The target is a bacterial protein of the nuclear transport factor 2 family, or possibly one domain of it: MRIQVTSVVEKYIDAVRRNDPKNLPIHPEVIGVFPMNTYQGAVAFIEATERFARIVKHIEIIRLVVDGEHCVALLNIDTTFGTIPFAEHIHVVDGQIVSVRGYYDPRPMLVGQT

The starting binder is a 118-residue nanobody: EVQLVESGGGLVQPGGSLRLSCAASGYTDSIEFTGWYRQAPGKGREFVAAISDQSNTLYADSVKGRFTISRDNSKNTVYLQMNSLRAEDTAVYYCAALDLGPDPRSYWGQGTQVTVSS

The predicted pose of the binder on its target:
Amino acid sequence: MRIQVTSVVEKYIDAVRRNDPKNLPIHPEVIGVFPMNTYQGAVAFIEATERFARIVKHIEIIRLVVDGEHCVALLNIDTTFGTIPFAEHIHVVDGQIVSVRGYYDPRPMLVGQT
Amino acid sequence: EVQLVESGGGLVQPGGSLRLSCAASGYTDSIEFTGWYRQAPGKGREFVAAISDQSNTLYADSVKGRFTISRDNSKNTVYLQMNSLRAEDTAVYYCAALDLGPDPRSYWGQGTQVTVSS
């Protein structure tokens, strides 16, 4: 279970690095919840991931914290608009991502760096 | 490809109201966020408010409860209703939009002056 959750989360992070989310094991009814937007269903989730990935330069994994089916990924994401500390709560059921919740300050992305 | 034009600035007494408009032209389908920023003399540009393409909003603490951001999709226009204005709200107000299409970029308007003075 923990090895499967970690493997899926690492695939997700790598897919963002490569802007290649189509082959992620995404539940059809996945929900993504972020500070300014919510995405329902695999199509919307993948498209949102592609849009975000376009601005990503690097992702540093600080720590993965796994509890059963749940992982919290603590990340520093280097974007076109600066480096943003991220926490992502990822829920994996039967090898599929069923939800992602992002916790970060969206203001740098809204205007670029001031 | 996207042009932003602000209007609605002016001189107003403390406690008064103004409504700023930011009209967008061009292809706006991949605009993820539109927001208002302000810059007072001698200071850096600061965030005021933003609205997402899903109409979710975010405000700076200094303007919460006094300012309201909204969108009229039929006019491609984002508004900032500013109530209970204070001297510290005096600034040039800029509209900005974040486009997350295939070539991500920010667009900025030229700014509109808001002056709050008795």
């Amino acid at each position: 279970m923990r090895i499967q959750v970690t493997s899926v989360v690492e695939k997700y992070i790598d897919a963002v690095r490569r802007n290649d989310p189509k082959n992620l094991p995404i539940h059809p009814e996945v929900i993504g919840v972020f500070p300014m937007n919510t995405y329902q269903g695999a199509v919307a989730f993948i498209e949102a991931t592609e849009r975000f990935a376009r601005i990503v330069k690097h992702i540093e994994i600080i720590r993965l914290v796994v509890d059963g089916e749940h992982c919290v990924a603590l990340l520093n994401i280097d974007t076109t608009f600066g480096t943003i500390p991220f926490a992502e709560h990822i829920h994996v059921v039967d090898g599929q991502i069923v939800s992602v919740r992002g916790y970060y300050d969206p203001r740098p992305m809204l205007v670029g760096q001031t | 490809e996207v042009q932003l034009v602000e209007s609605g600035g002016g001189l107003v007494q403390p406690g008064g109201s103004l409504r700023l408009s930011c009209a967008a032209s061009g292809y706006t389908d991949s605009i993820e966020f539109t927001g208002w920023y302000r810059q007072a003399p001698g200071k850096g540009r600061e965030f005021v408010a933003a609205i997402s393409d899903q109409s979710n909003t975010l405000y700076a603490d200094s303007v919460k409860g006094r300012f309201t951001i909204s969108r009229d999709n039929s006019k491609n226009t984002v508004y900032l209703q500013m109530n209970s204005l204070r001297a510290e709200d005096t600034a040039v107000y800029y509209c900005a939009a974040l486009d997350l299409g295939p070539d991500p970029r920010s667009y900025w308007g030229q700014g509109t002056q808001v002056t709050v003075s008795s």

The site on the target spans a loop and strand at M36–Y39, a helix carrying R51, R54 and I55, the loop residue F81, and a largely hydrophobic helix at P106–V111 with its trailing loop. In the starting design, the binder's CDR2 lies along target M36–T38, CDR1 reaches target M36, Y39, R51 and L110, and CDR3 meets target R51, R54, I55 and F81. Framework residues cover target R107, L110 and V111. Both chains are numbered sequentially, without an antibody numbering scheme. All structures and binding outcomes here come from computation, not experiment.

Each variant makes one substitution in the running best, initially the starting design, and replaces it only by scoring above it.

R105K, in CDR3, leaves predicted binding essentially unchanged. Neither arginine nor lysine holds a steady contact with the target, and the swap preserves the positive charge. Binder S52 loses its hydrogen bond to target N37, while some new packing forms on target M36 and V111.

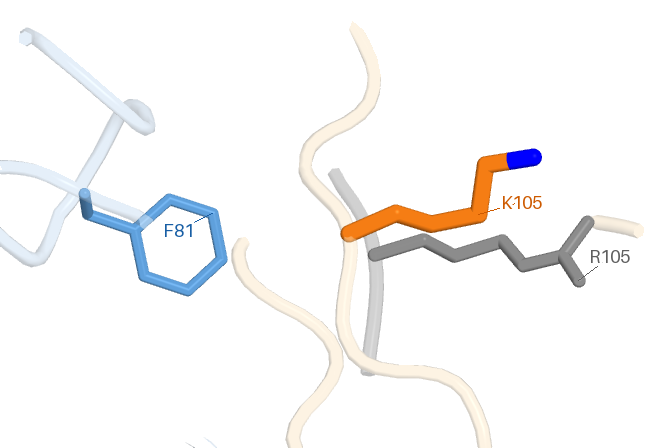
R105K near target F81, with the old side chain in gray, the new one in orange and target residues in blue. Dashes in these pictures mark polar contacts in a single prediction; the text counts only contacts that most of the models share.

S52M, in CDR2, makes the modelled interaction much weaker. Serine packs against target M36 and hydrogen-bonds to both the M36 backbone and N37, whereas methionine keeps only the packing. Neighbouring binder D53 also loses its bond to target N37, and some contacts with target L110 and V111 disappear. A long, nonpolar side chain probably fits poorly in this close polar network.

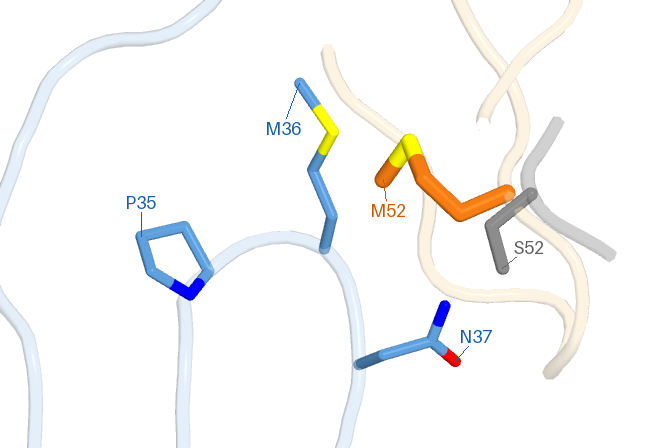
S52M with target P35, M36 and N37.

L100Q, in CDR3, scores level with the running best. Like leucine, glutamine packs on target R51 and hydrogen-bonds through its backbone to R54, so a polar side chain of similar reach appears acceptable. Binder Y37 loses its bonds to the backbone of target L110 and V111 at no evident net cost.

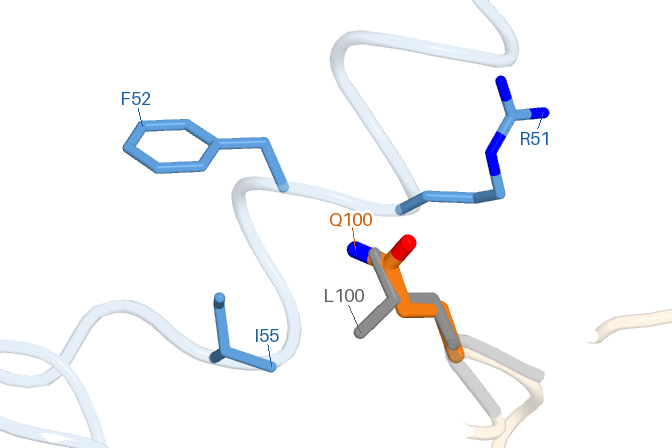
L100Q with target R51, F52 and I55.

E32D, in CDR1, has no clear effect on predicted binding. The shorter aspartate retains the salt bridge to target R51 but gives up the hydrogen bond to target Y39. The backbone of binder S30 gains a bond to target R51, which may offset the loss.

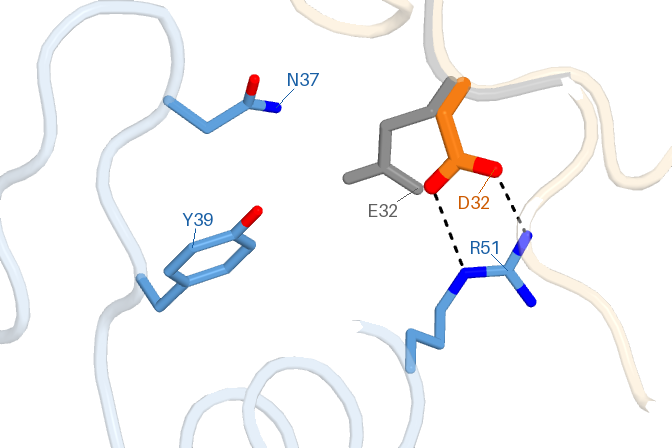
E32D with target N37, Y39 and R51.

With A50W, in CDR2, the modelled interaction is about as strong as before. Alanine packs on target L110, while tryptophan lies against target M36, P106 and M109. This hydrophobic patch seems to accommodate the large ring, but binder F33 loses its packing on target L110 and binder Y37 shifts its hydrogen bonding to the backbone of target M109. Contacts appear to be traded for no net benefit.

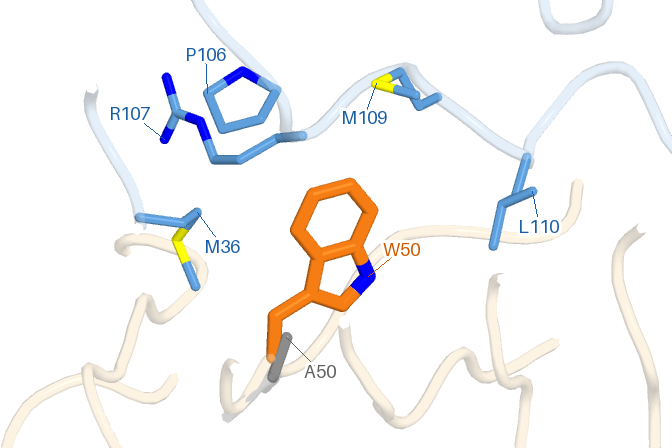
A50W with target M36, P106, R107, M109 and L110.

L100V is predicted to diminish binding. Valine preserves the packing on target R51 and the backbone bond to R54, and the only loss is binder A50's packing on target L110, so the contacts explain little. Since glutamine is tolerated here, valine's shorter, β-branched shape may suit the loop less well.

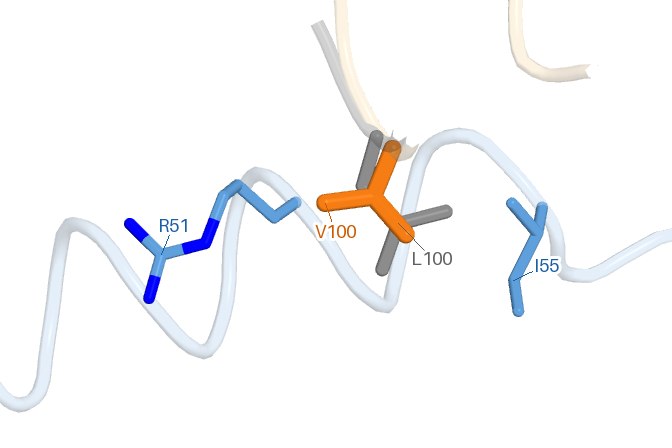
L100V with target R51 and I55.

F33A, in CDR1, scores about the same as the running best. Phenylalanine packs on target M36 and L110, whereas alanine only grazes L110, and binder F47 and A50 also lose their packing on that leucine. Binder N56 gains contact with target M36. The aromatic ring appears dispensable in this design.

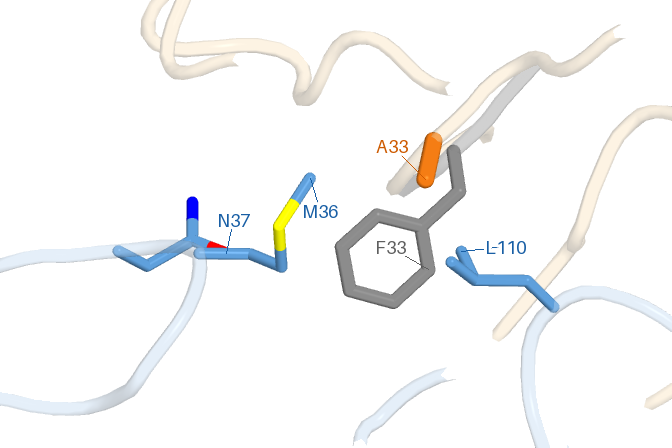
F33A with target M36, N37 and L110.

T34N, in CDR1, is predicted to boost binding and becomes the running best. Neither threonine nor asparagine makes a steady contact with the target, so the contacts do not explain the gain. An indirect effect on the conformation of CDR1 is possible.

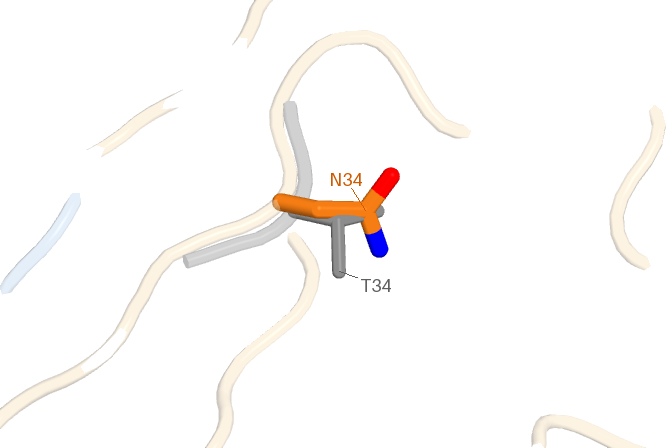
T34N, with no target residue close enough to be drawn.

N56R, in CDR2, neither strengthens nor weakens the modelled interaction appreciably. Asparagine hydrogen-bonds to the backbone of target M36. Arginine instead bonds to target T38 and the backbone of target F34 and N37, and packs on M36 and N37. Binder E32 and S52 meanwhile lose bonds to target N37, which may cancel the benefit.

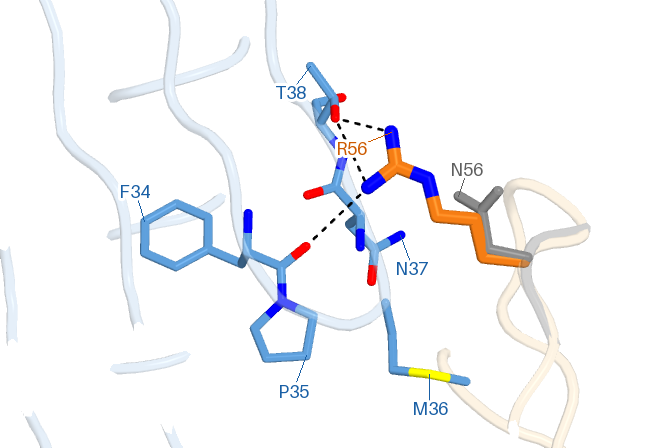
N56R with target F34, P35, M36, N37 and T38.

F33L scores on a par with the running best and is not kept. Leucine packs on target M36 and L110 just as phenylalanine does, consistent with one hydrophobic side chain standing in for another. Binder E32 and S52 again lose their bonds to target N37.

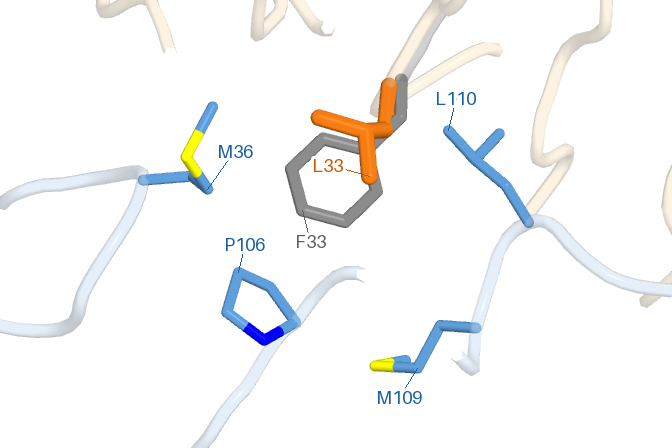
F33L with target M36, P106, M109 and L110.

The modelled interaction gets weaker with P102G, in CDR3. Both residues only brush target R54, but binder L100 loses its packing on target R51. Proline restricts the backbone and glycine frees it, so the proline probably helps hold the loop against the target helix.

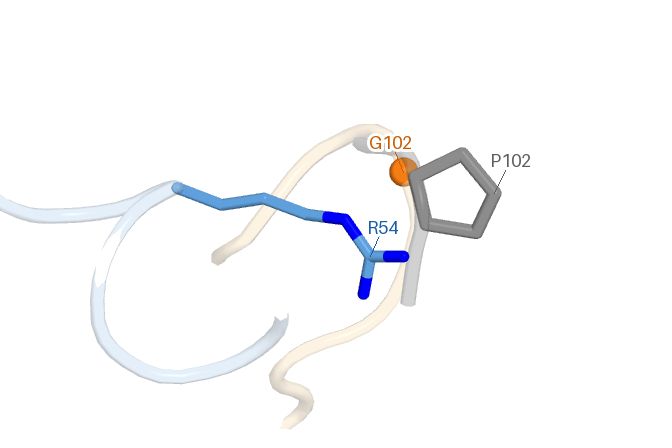
P102G with target R54.

S52N scores far below the running best. Asparagine keeps the packing and backbone hydrogen bond at target M36, but not the bond to N37, and binder E32, D53 and Q54 all lose contacts with target N37 too. Serine's own bond to N37 disappears harmlessly in other variants, so that loss alone is an unlikely cause. Methionine and asparagine both break the bond from binder D53, suggesting that a larger side chain, polar or not, displaces CDR2.

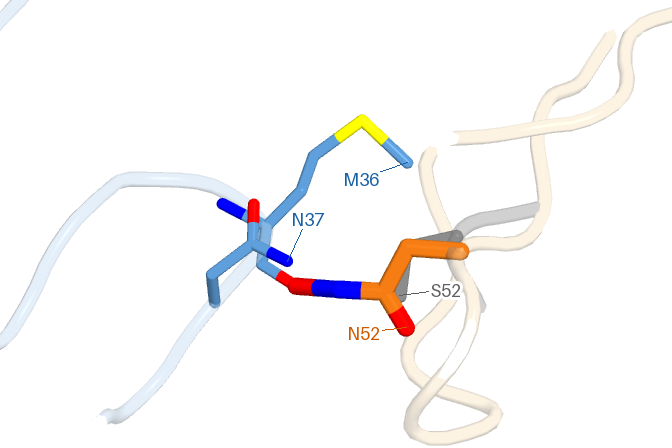
S52N with target M36 and N37.

S106R, in CDR3, makes the modelled interaction stronger, and joins T34N in the running best. Serine hardly reaches target F81 and G112. Arginine packs on target F81, V111 and G112 and hydrogen-bonds to the backbone of M109, while binder P104 shifts its packing from target R54 to F81. The gain plausibly comes from a long side chain that can cover nonpolar surface and donate a hydrogen bond near the end of the target helix.

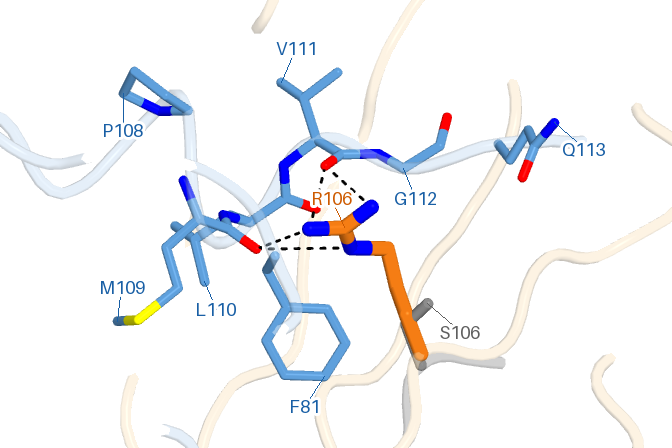
S106R with target F81 and P108–Q113.

F33L, now made alongside T34N and S106R, scores above the running best and is carried forward. Leucine again keeps the packing on target M36 and L110, and the differences lie elsewhere. Binder R45 gains a bond to the backbone of target V111 and binder A96 packs on target L110, while some contacts with target N37, G112 and T114 are lost. The same substitution is neutral without R106, so the smaller side chain may help the target helix settle only when that arginine is present.

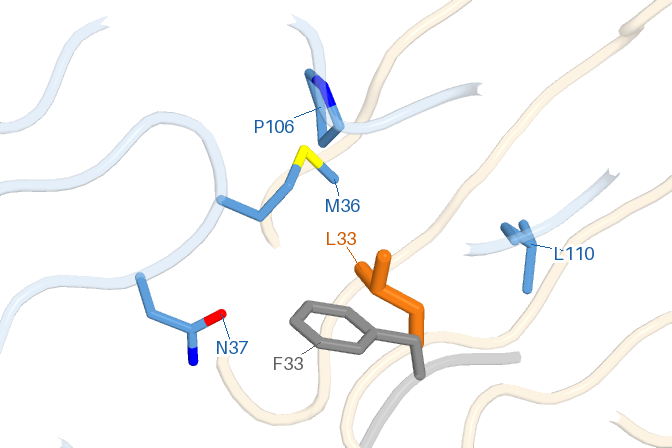
F33L with target M36, N37, P106 and L110.

Predicted binding diminishes with R106G. In the running best, arginine packs on target F81 and L110 and bonds to the backbone of P108, whereas glycine makes only marginal contact with F81. Binder R45 and F47 lose contacts with target V111, and binder P104 with target F81. New contacts with target R107 and L110 do not compensate, which supports a direct role for the arginine side chain.

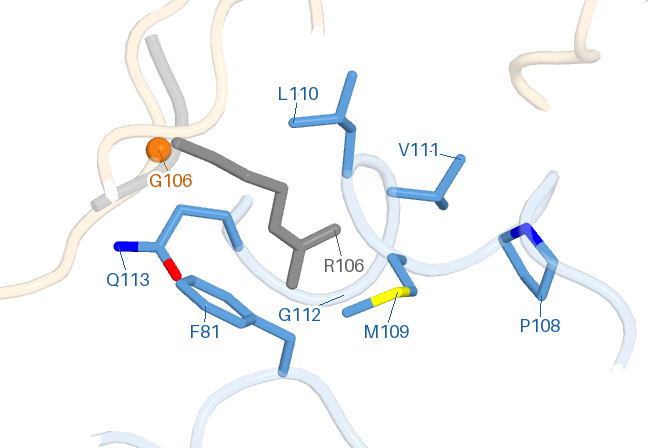
R106G with target F81 and P108–Q113.

E32V leaves the modelled interaction about where it was and is not kept. Glutamate packs on target R51 and forms a salt bridge with it, while valine scarcely touches it. Together with E32D, this suggests that the charge pair adds little, perhaps because water competes for both partners.

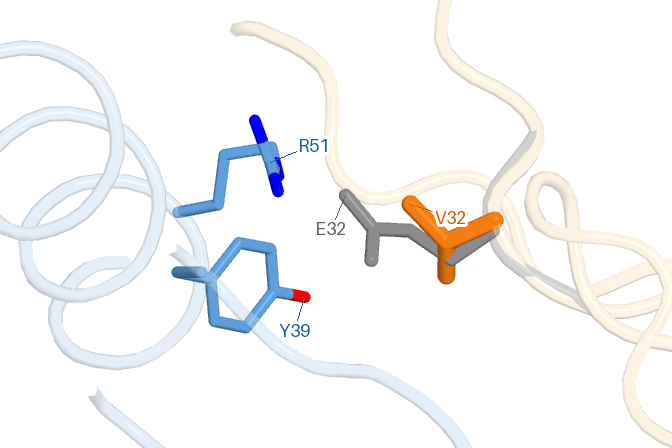
E32V with target Y39 and R51.

The best design overall carries F33L, T34N and S106R. It scores far above the starting design, and its interface is predicted with confidence.

Its sequence is: EVQLVESGGGLVQPGGSLRLSCAASGYTDSIELNGWYRQAPGKGREFVAAISDQSNTLYADSVKGRFTISRDNSKNTVYLQMNSLRAEDTAVYYCAALDLGPDPRRYWGQGTQVTVSS

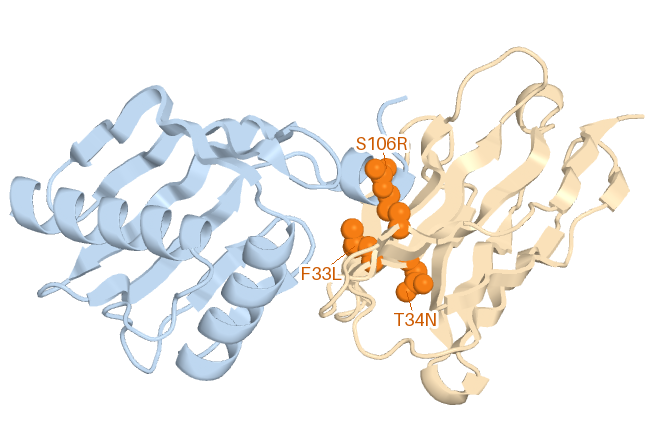
The whole final complex, with the target in pale blue, the binder in pale orange and the side chains that differ from the start as orange spheres.

Against this target, the predictions favor a CDR2 that fits closely along target M36–T38, with a small serine at binder position 52 and hydrogen bonds from binder D53, Q54 and N56. They favor a long arginine at binder position 106, lying on target F81 and bonding to the backbone of the nearby helix. With that arginine in place, leucine is preferred to phenylalanine at binder position 33, against target M36 and L110, while binder Y37, F47, L58, A96 and L98 cover the surrounding, largely hydrophobic surface. In CDR3, proline at 102 and leucine or glutamine at 100 suit the target's R51–I55 helix. Asparagine is favored at binder position 34, though it has no steady contact.

The predictions disfavor larger side chains at binder position 52, valine at 100, and glycine at 102 or 106. Extra contacts from tryptophan at 50 or arginine at 56 bring no computed gain, and the salt bridge to target R51 appears optional.